Reshaping a minibinder for holo-[acyl-carrier-protein] synthase

The surface we are looking at belongs to holo-[acyl-carrier-protein] synthase from Pseudomonadota. It is a patch of phenylalanine and isoleucine side chains, bordered by charged residues and by loops with exposed backbone. Two helices of a 70-residue minibinder lie across it. All the structures here are modeled, so every effect on binding is a prediction rather than a measurement.

Here is the target: MIIGIGTDICEINRIQPGAGFANKILSEAELEILQSKKNKQAYLAKRFAVKEAVSKAFGCGIGAKIAFKDITVLNDEFGAPFITISDNAKAKLPEFSNIHVSISDEKNYAIAYVVVERI

And here is the starting binder: GKKLRKEIKELIDLVGRTFDMLIVAVYRKYEESGDLSEDSLKKQNKEYDELAKIENEIKKELRKLLKAAQ

A model of the two together, with the target as the first chain:
């Protein structure tokens, strides 16, 4: 059963990889990955868009129940993105089984599409 | 005691989530302006840095209270 859908679009050129923004948006695991990224701006924009989309899929927006750092976006061995949610946020959110994410490969915009399901 | 420490931990979490909302509000303000000039982007980043400073100062004080509540 799909319990929520969320999308977001972020203009990559608006995202500057300044410490204040990056340290607030990214989990510790993501901050480690950021250090090795050649295009830090695109990496950060994509994570921002995904996290906004996740919060929309749960119907709450960032800050009400879920913090940016509660959401971690990583890639599996095949390069596909996947999302983990912290235990703190899981305690506040509706019960869910899976979160599916698609991230654009568009040059000027980071576009995220998120589906939350409960089986 | 335990009740006071729990309440202070909940306040620290709330502060964090409140400042996440403020970061989003700043982002949306500059997005709505449509201005991508270097000066506008610098101002945007300065606002993020100032918010981070204020959040850290508040959390630092709350963590002192948390230790004192032990």

The binder's first helix sets I23, V24 and Y27 against the hydrophobic patch, with R17, D20 and R28 making polar contacts alongside. A connecting loop passes the target's R14, and the second helix runs back over the target's Q16, G20, F21 and K24. Each mutant carries one or two swaps in the binder and is compared with the baseline, meaning the best design so far.

We begin with E31D and L36H, and this mutant is inferior by the score. E31, in the first helix, only grazes the target's I9 and R14, whereas aspartate sits near the target's like-charged E11. In the loop, histidine gives up leucine's packing on the target's R14 to lean on E11 and hydrogen-bond to it, while the binder's Y30 and Q44 pick up contacts with R14. Charge repulsion may be the cost, but the two swaps cannot be separated, and neither stays.

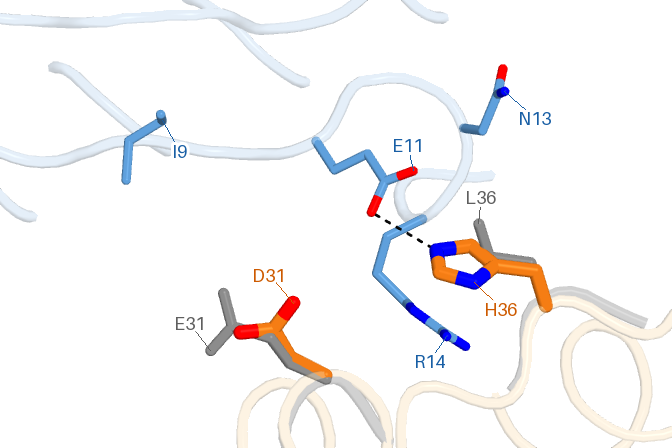
E31D and L36H are shown near the target's I9, E11, N13 and R14, with old side chains gray, new ones orange and target residues blue. Dashes in these pictures mark polar contacts in a single prediction; the description keeps to bonds found in a majority of the models.

Next is F19L, in the first helix, which proves far inferior by the score. The phenylalanine merely brushes the target's K24, yet with leucine the binder can no longer be placed reliably. So light a contact does not explain so large a loss.

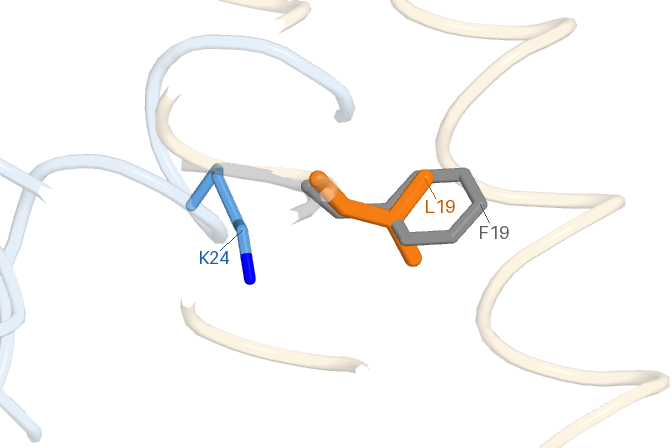
F19L is overlaid on the baseline's pose beside the target's K24.

With L36N, the mutant scores about level with the baseline. Leucine's packing on the target's R14 gives way to hydrogen bonds with the target's E11 and R14, and the binder's Q44 also engages R14. Polar contacts seem to compensate for the lost packing without improving on it, so leucine stays.

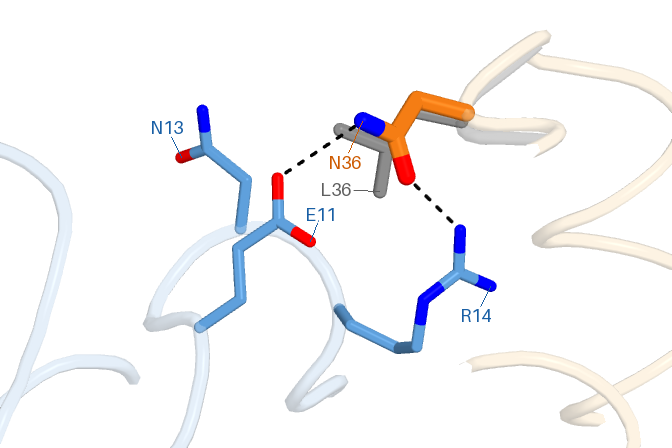
L36N appears with the target's E11, N13 and R14.

Now take V24R with R28K, a pair that is far inferior by the score. In the baseline's first helix, V24 rests on the target's I62 and F68, and R28 forms salt bridges with the target's D8 and E52. The mutant has no dependable binding arrangement. Forcing a long, charged side chain onto a hydrophobic patch is a plausible cause, although lysine may also be a poor substitute for arginine between the two acids.

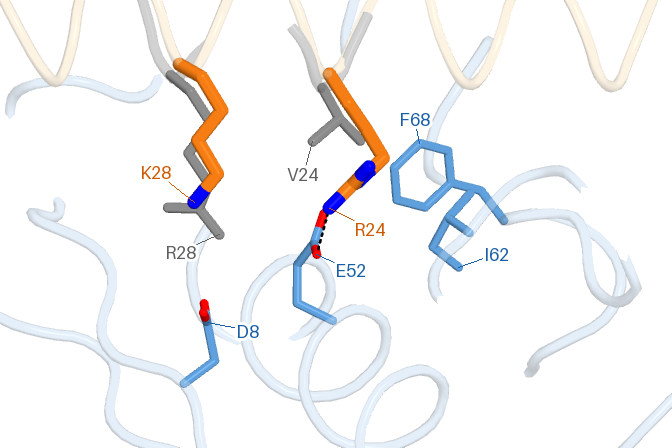
V24R and R28K are drawn with the target's D8, E52, I62 and F68.

D20E adds a single methylene in the first helix, and by the score it is greatly inferior. Aspartate forms a salt bridge with the target's K24, hydrogen-bonds to the backbone of its F68, and nestles against its I62 and A67. With glutamate, the binder's placement becomes uncertain. Since the charge is unchanged, we can infer that this site is sensitive to reach and geometry.

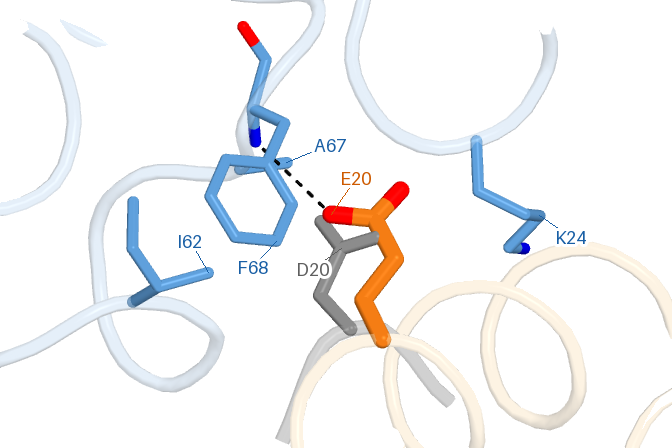
D20E sits among the target's K24, I62, A67 and F68.

Moving to the second helix, Y48L is inferior by a wide margin. The tyrosine lies against the target's G20 and F21, and the leucine mutant yields no trustworthy complex. Being hydrophobic is apparently not enough here, perhaps because a branched side chain cannot cover that surface as a flat ring does.

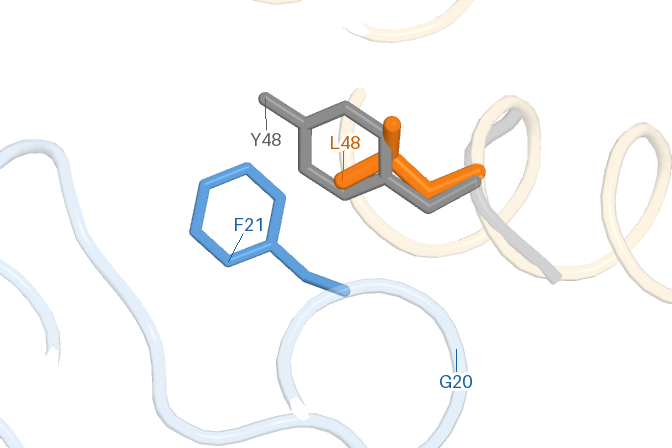
Y48L is superimposed on the baseline's pose, next to the target's G20 and F21.

Then comes E32R with Y48F, and the mutant is superior by the score. Position 32, in the first helix, makes no lasting contact before or after. Phenylalanine keeps a ring on the target's F21, though it no longer packs against G20, and the binder's Q44 gains hydrogen bonds to the side chain and backbone of the target's R14. This fits the idea that the ring matters more than the hydroxyl, but neither swap can take sole credit. Both enter the baseline.

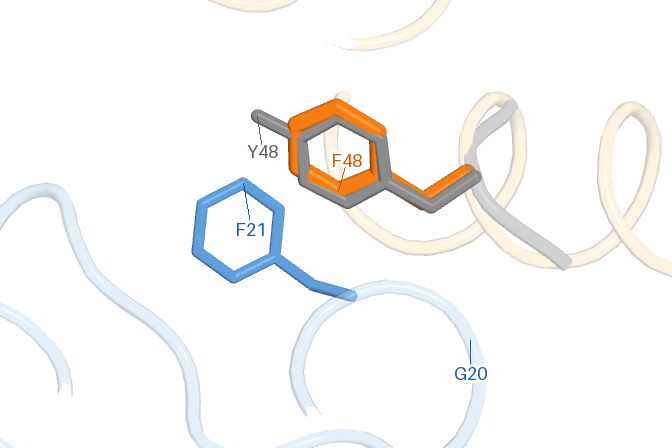
Y48F faces the target's G20 and F21.

Against this new baseline, D20M with L41Q scores as far inferior. Methionine cannot reproduce aspartate's salt bridge to the target's K24 or its hydrogen bond to the target's backbone. Glutamine, in the second helix, replaces a leucine that rests on the target's R14 and Q16. No reliable pose emerges. The earlier glutamate result makes position 20 a suspect, though L41Q may contribute.

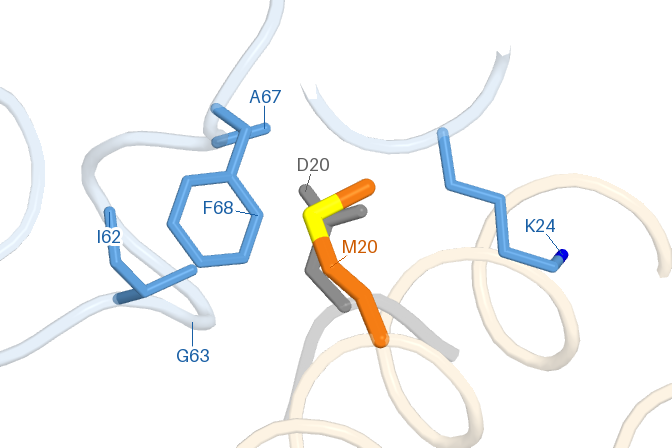
D20M is shown with the target's K24, I62, G63, A67 and F68.

V24F and Y27M, both in the first helix, give a mutant that is much inferior by the score. In the current baseline, valine fits against the target's E52, I62 and F68, and tyrosine against the target's R14, I15 and F48. The mutant's placement is too doubtful to read new contacts from. Crowding at position 24, the loss of a broad ring at 27, or both could be responsible.

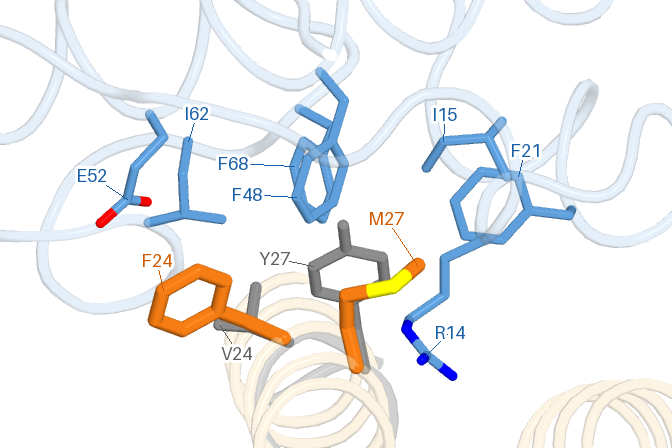
V24F and Y27M appear amid the target's R14, I15, F21, F48, E52, I62 and F68.

For M21N with S33Y, the score is far inferior as well. Both lie in the first helix, where M21 covers the target's G63 and A64 and S33 has no regular partner. The mutant finds no convincing position on the target. A short, polar asparagine may cover that loop poorly, but we cannot rule out an effect of the bulky tyrosine.

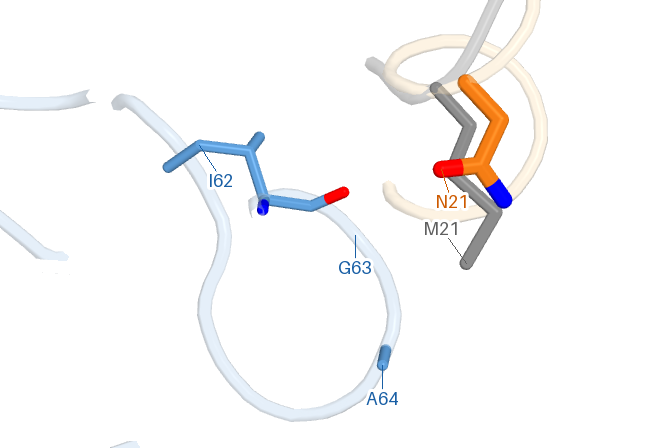
M21N is laid onto the baseline's pose near the target's I62, G63 and A64.

In the connecting loop, D35N leaves the score essentially unchanged. Either residue hydrogen-bonds to the target's R14 through the binder's backbone, which probably explains why removing the side chain's charge matters little. We keep aspartate.

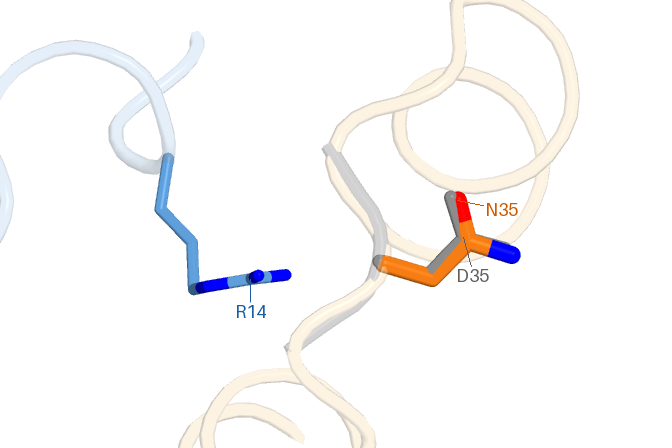
D35N is drawn beside the target's R14.

E31R reverses a charge in the first helix and comes out superior by the score. Arginine, like glutamate, only skims the target's I9 and R14. Elsewhere, the binder's R28 loses its salt bridge to the target's D8, but also its closeness to the target's like-charged K56. The contacts offer no clear explanation. Positive charge may suit the neighborhood of the target's E11, which would fit the earlier mutant with aspartate here. R31 joins the baseline.

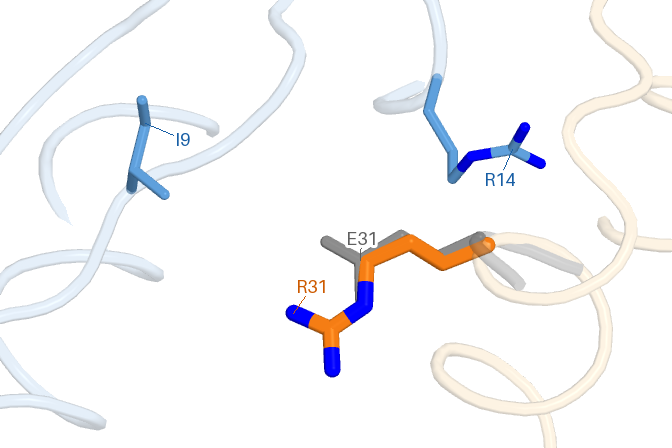
E31R is shown alongside the target's I9 and R14.

Pairing D13K with D35N gives a score comparable to the baseline's. In the first helix, D13 has a hydrogen bond to the target's N88 and a salt bridge to its K92, while lysine just brushes N88. N35 now hardly reaches the target's R14, and the binder's R17, M21 and Q44 also shed contacts. That all this costs so little suggests these particular interactions are dispensable. Neither swap is kept.

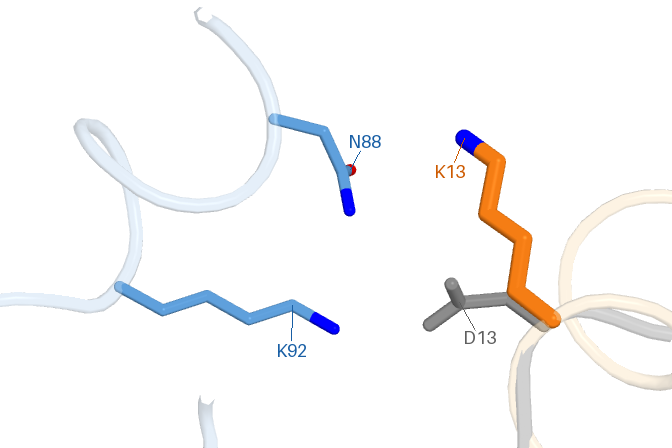
D13K appears with the target's N88 and K92.

Now consider L36Q with F48Y, which is inferior by the score. Glutamine exchanges leucine's packing on the target's R14 for a hydrogen bond to the target's E11. The restored tyrosine still lies on the target's F21, while the binder's Q44 loses its bond to the R14 backbone. The result is consistent with a preference for phenylalanine at binder position 48, but the loop swap could equally be the cause.

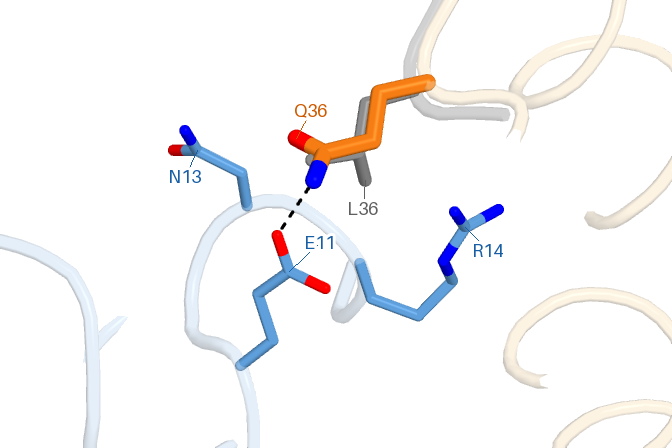
L36Q is pictured near the target's E11, N13 and R14.

A25R, in the first helix, roughly ties with the baseline. Neither alanine nor arginine holds a contact with the target, presumably because this position faces away from it. The binder's V24 picks up packing on the target's I62, and its M21 loses touch with the target's A64. The baseline stands.

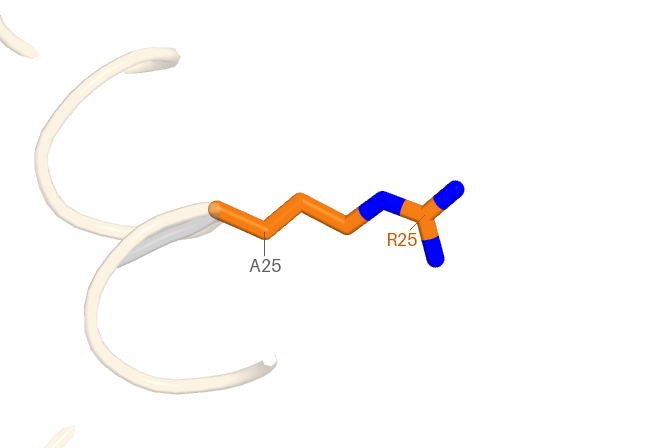
A25R is shown with no target residue close enough to draw.

Y30F together with N45Q is far inferior by the score. Y30, in the first helix, bonds to the target's R14 through its own backbone, and N45, in the second, rests against the target's Q16. The mutant cannot be positioned with confidence. Phenylalanine could in principle keep a backbone bond, but the contacts do not tell us whether the missing hydroxyl or the longer amide is at fault.

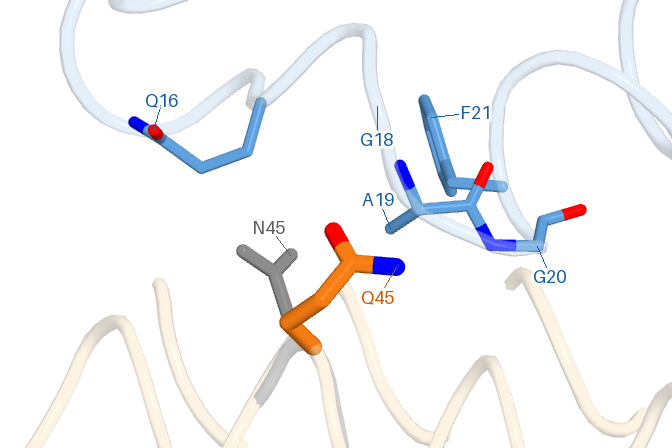
N45Q is overlaid on the baseline's pose with the target's Q16, G18, A19, G20 and F21.

In the second helix, N45I with D49N produces a greatly inferior score. Isoleucine still rests on the target's Q16, as asparagine does. D49, however, accepts a hydrogen bond from the backbone of the target's G20, and N49 makes no persistent contact. A carboxylate is generally a stronger acceptor than an amide, so the lost bond is a reasonable explanation, although that swap is not tested alone.

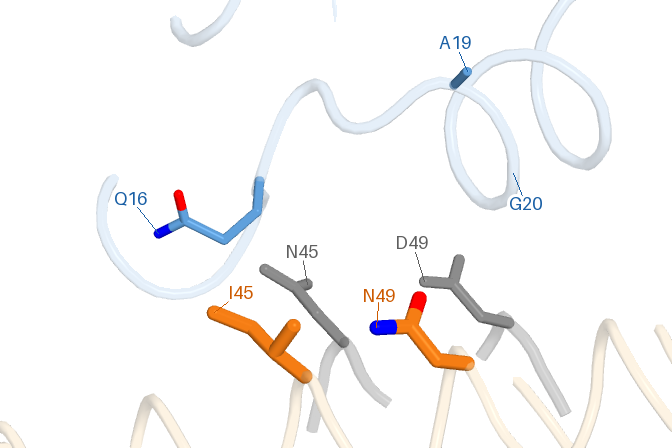
N45I and D49N are drawn with the target's Q16, A19 and G20.

The mutant carrying R17W and Q44K is inferior by a large margin. In the first helix, arginine hydrogen-bonds to the backbone of the target's G63 and A64, whereas tryptophan simply lies against them. In the second, lysine keeps glutamine's bond to the backbone of the target's R14 but not to its side chain. The binder's A52 gains packing, while its D13, D20 and M21 lose contacts. Packing seems a poor replacement for these polar interactions, though the blame may be shared between the swaps.

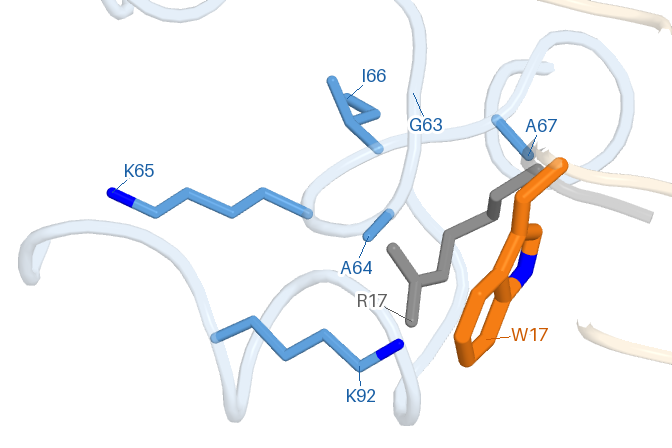
R17W appears with the target's G63, A64, K65, I66, A67 and K92.

Next we have G1N with E55D, superior by the score. The binder's first residue has no stable contact in either form. In the second helix, aspartate preserves glutamate's salt bridge to the target's K24 without the accompanying packing. The binder's R17 gains packing on the target's K65 and I66, its D20 and M21 lose some, and its D13 comes near the target's like-charged D70. The shorter acid may let the helices settle differently, but these mixed changes establish no cause. Both swaps are kept.

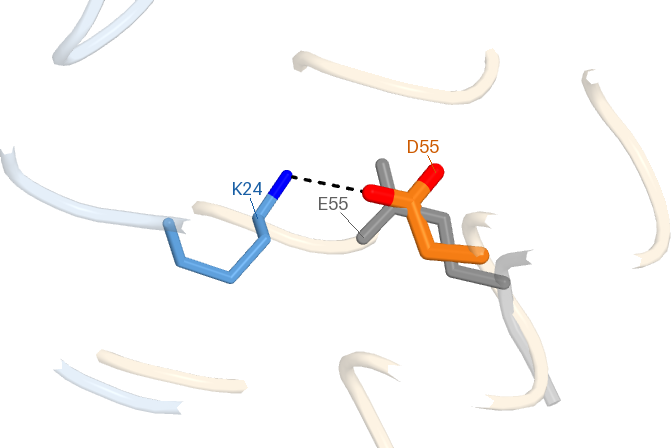
E55D is shown next to the target's K24.

That mutant is the best design overall. It carries G1N, E31R, E32R, Y48F and E55D, is far superior to the start by the score, and has a confidently predicted interface.

Its sequence is: NKKLRKEIKELIDLVGRTFDMLIVAVYRKYRRSGDLSEDSLKKQNKEFDELAKIDNEIKKELRKLLKAAQ

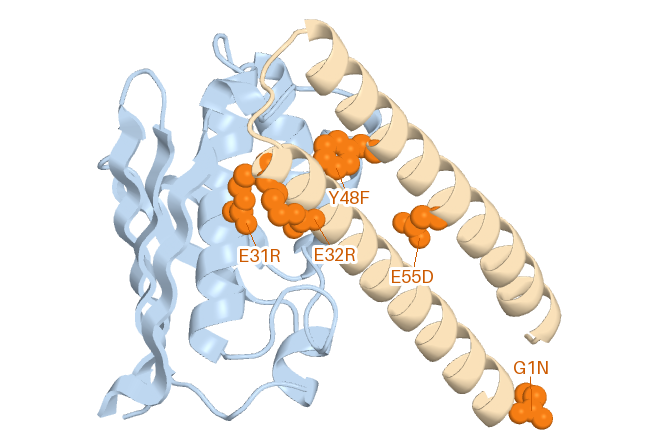
The whole final complex shows the target in pale blue and the binder in pale orange, with side chains that differ from the start as orange spheres.

So what does this target want from a binder? The predictions favor a hydrophobic center, with a compact V24 on the target's I62 and F68, Y27 on the target's I15 and F48, and an aromatic ring at binder position 48 against the target's F21. Around it, they favor precisely placed polar groups, most clearly D20, which joins the target's K24 and the backbone of its F68. The evidence for positions 20 and 48 includes single swaps, whereas the case for V24 and Y27 rests on paired ones. Paired swaps also support keeping the binder's R17 and D49 for backbone hydrogen bonds, M21 over the target's G63, R28 at the target's E52 and Q44 at the target's R14.

Toward the edges, the predictions favor arginine at binder position 31 and are compatible with a short acid at 55, while positions 13, 25, 35 and 36 each tolerate at least one substitution. They argue against lengthening D20, putting leucine at 48 and, less certainly, adding bulk or charge at 24 or neutralizing D49. They also favor leaving the binder's F19 alone, since a side chain can matter to predicted binding even when it scarcely meets the target.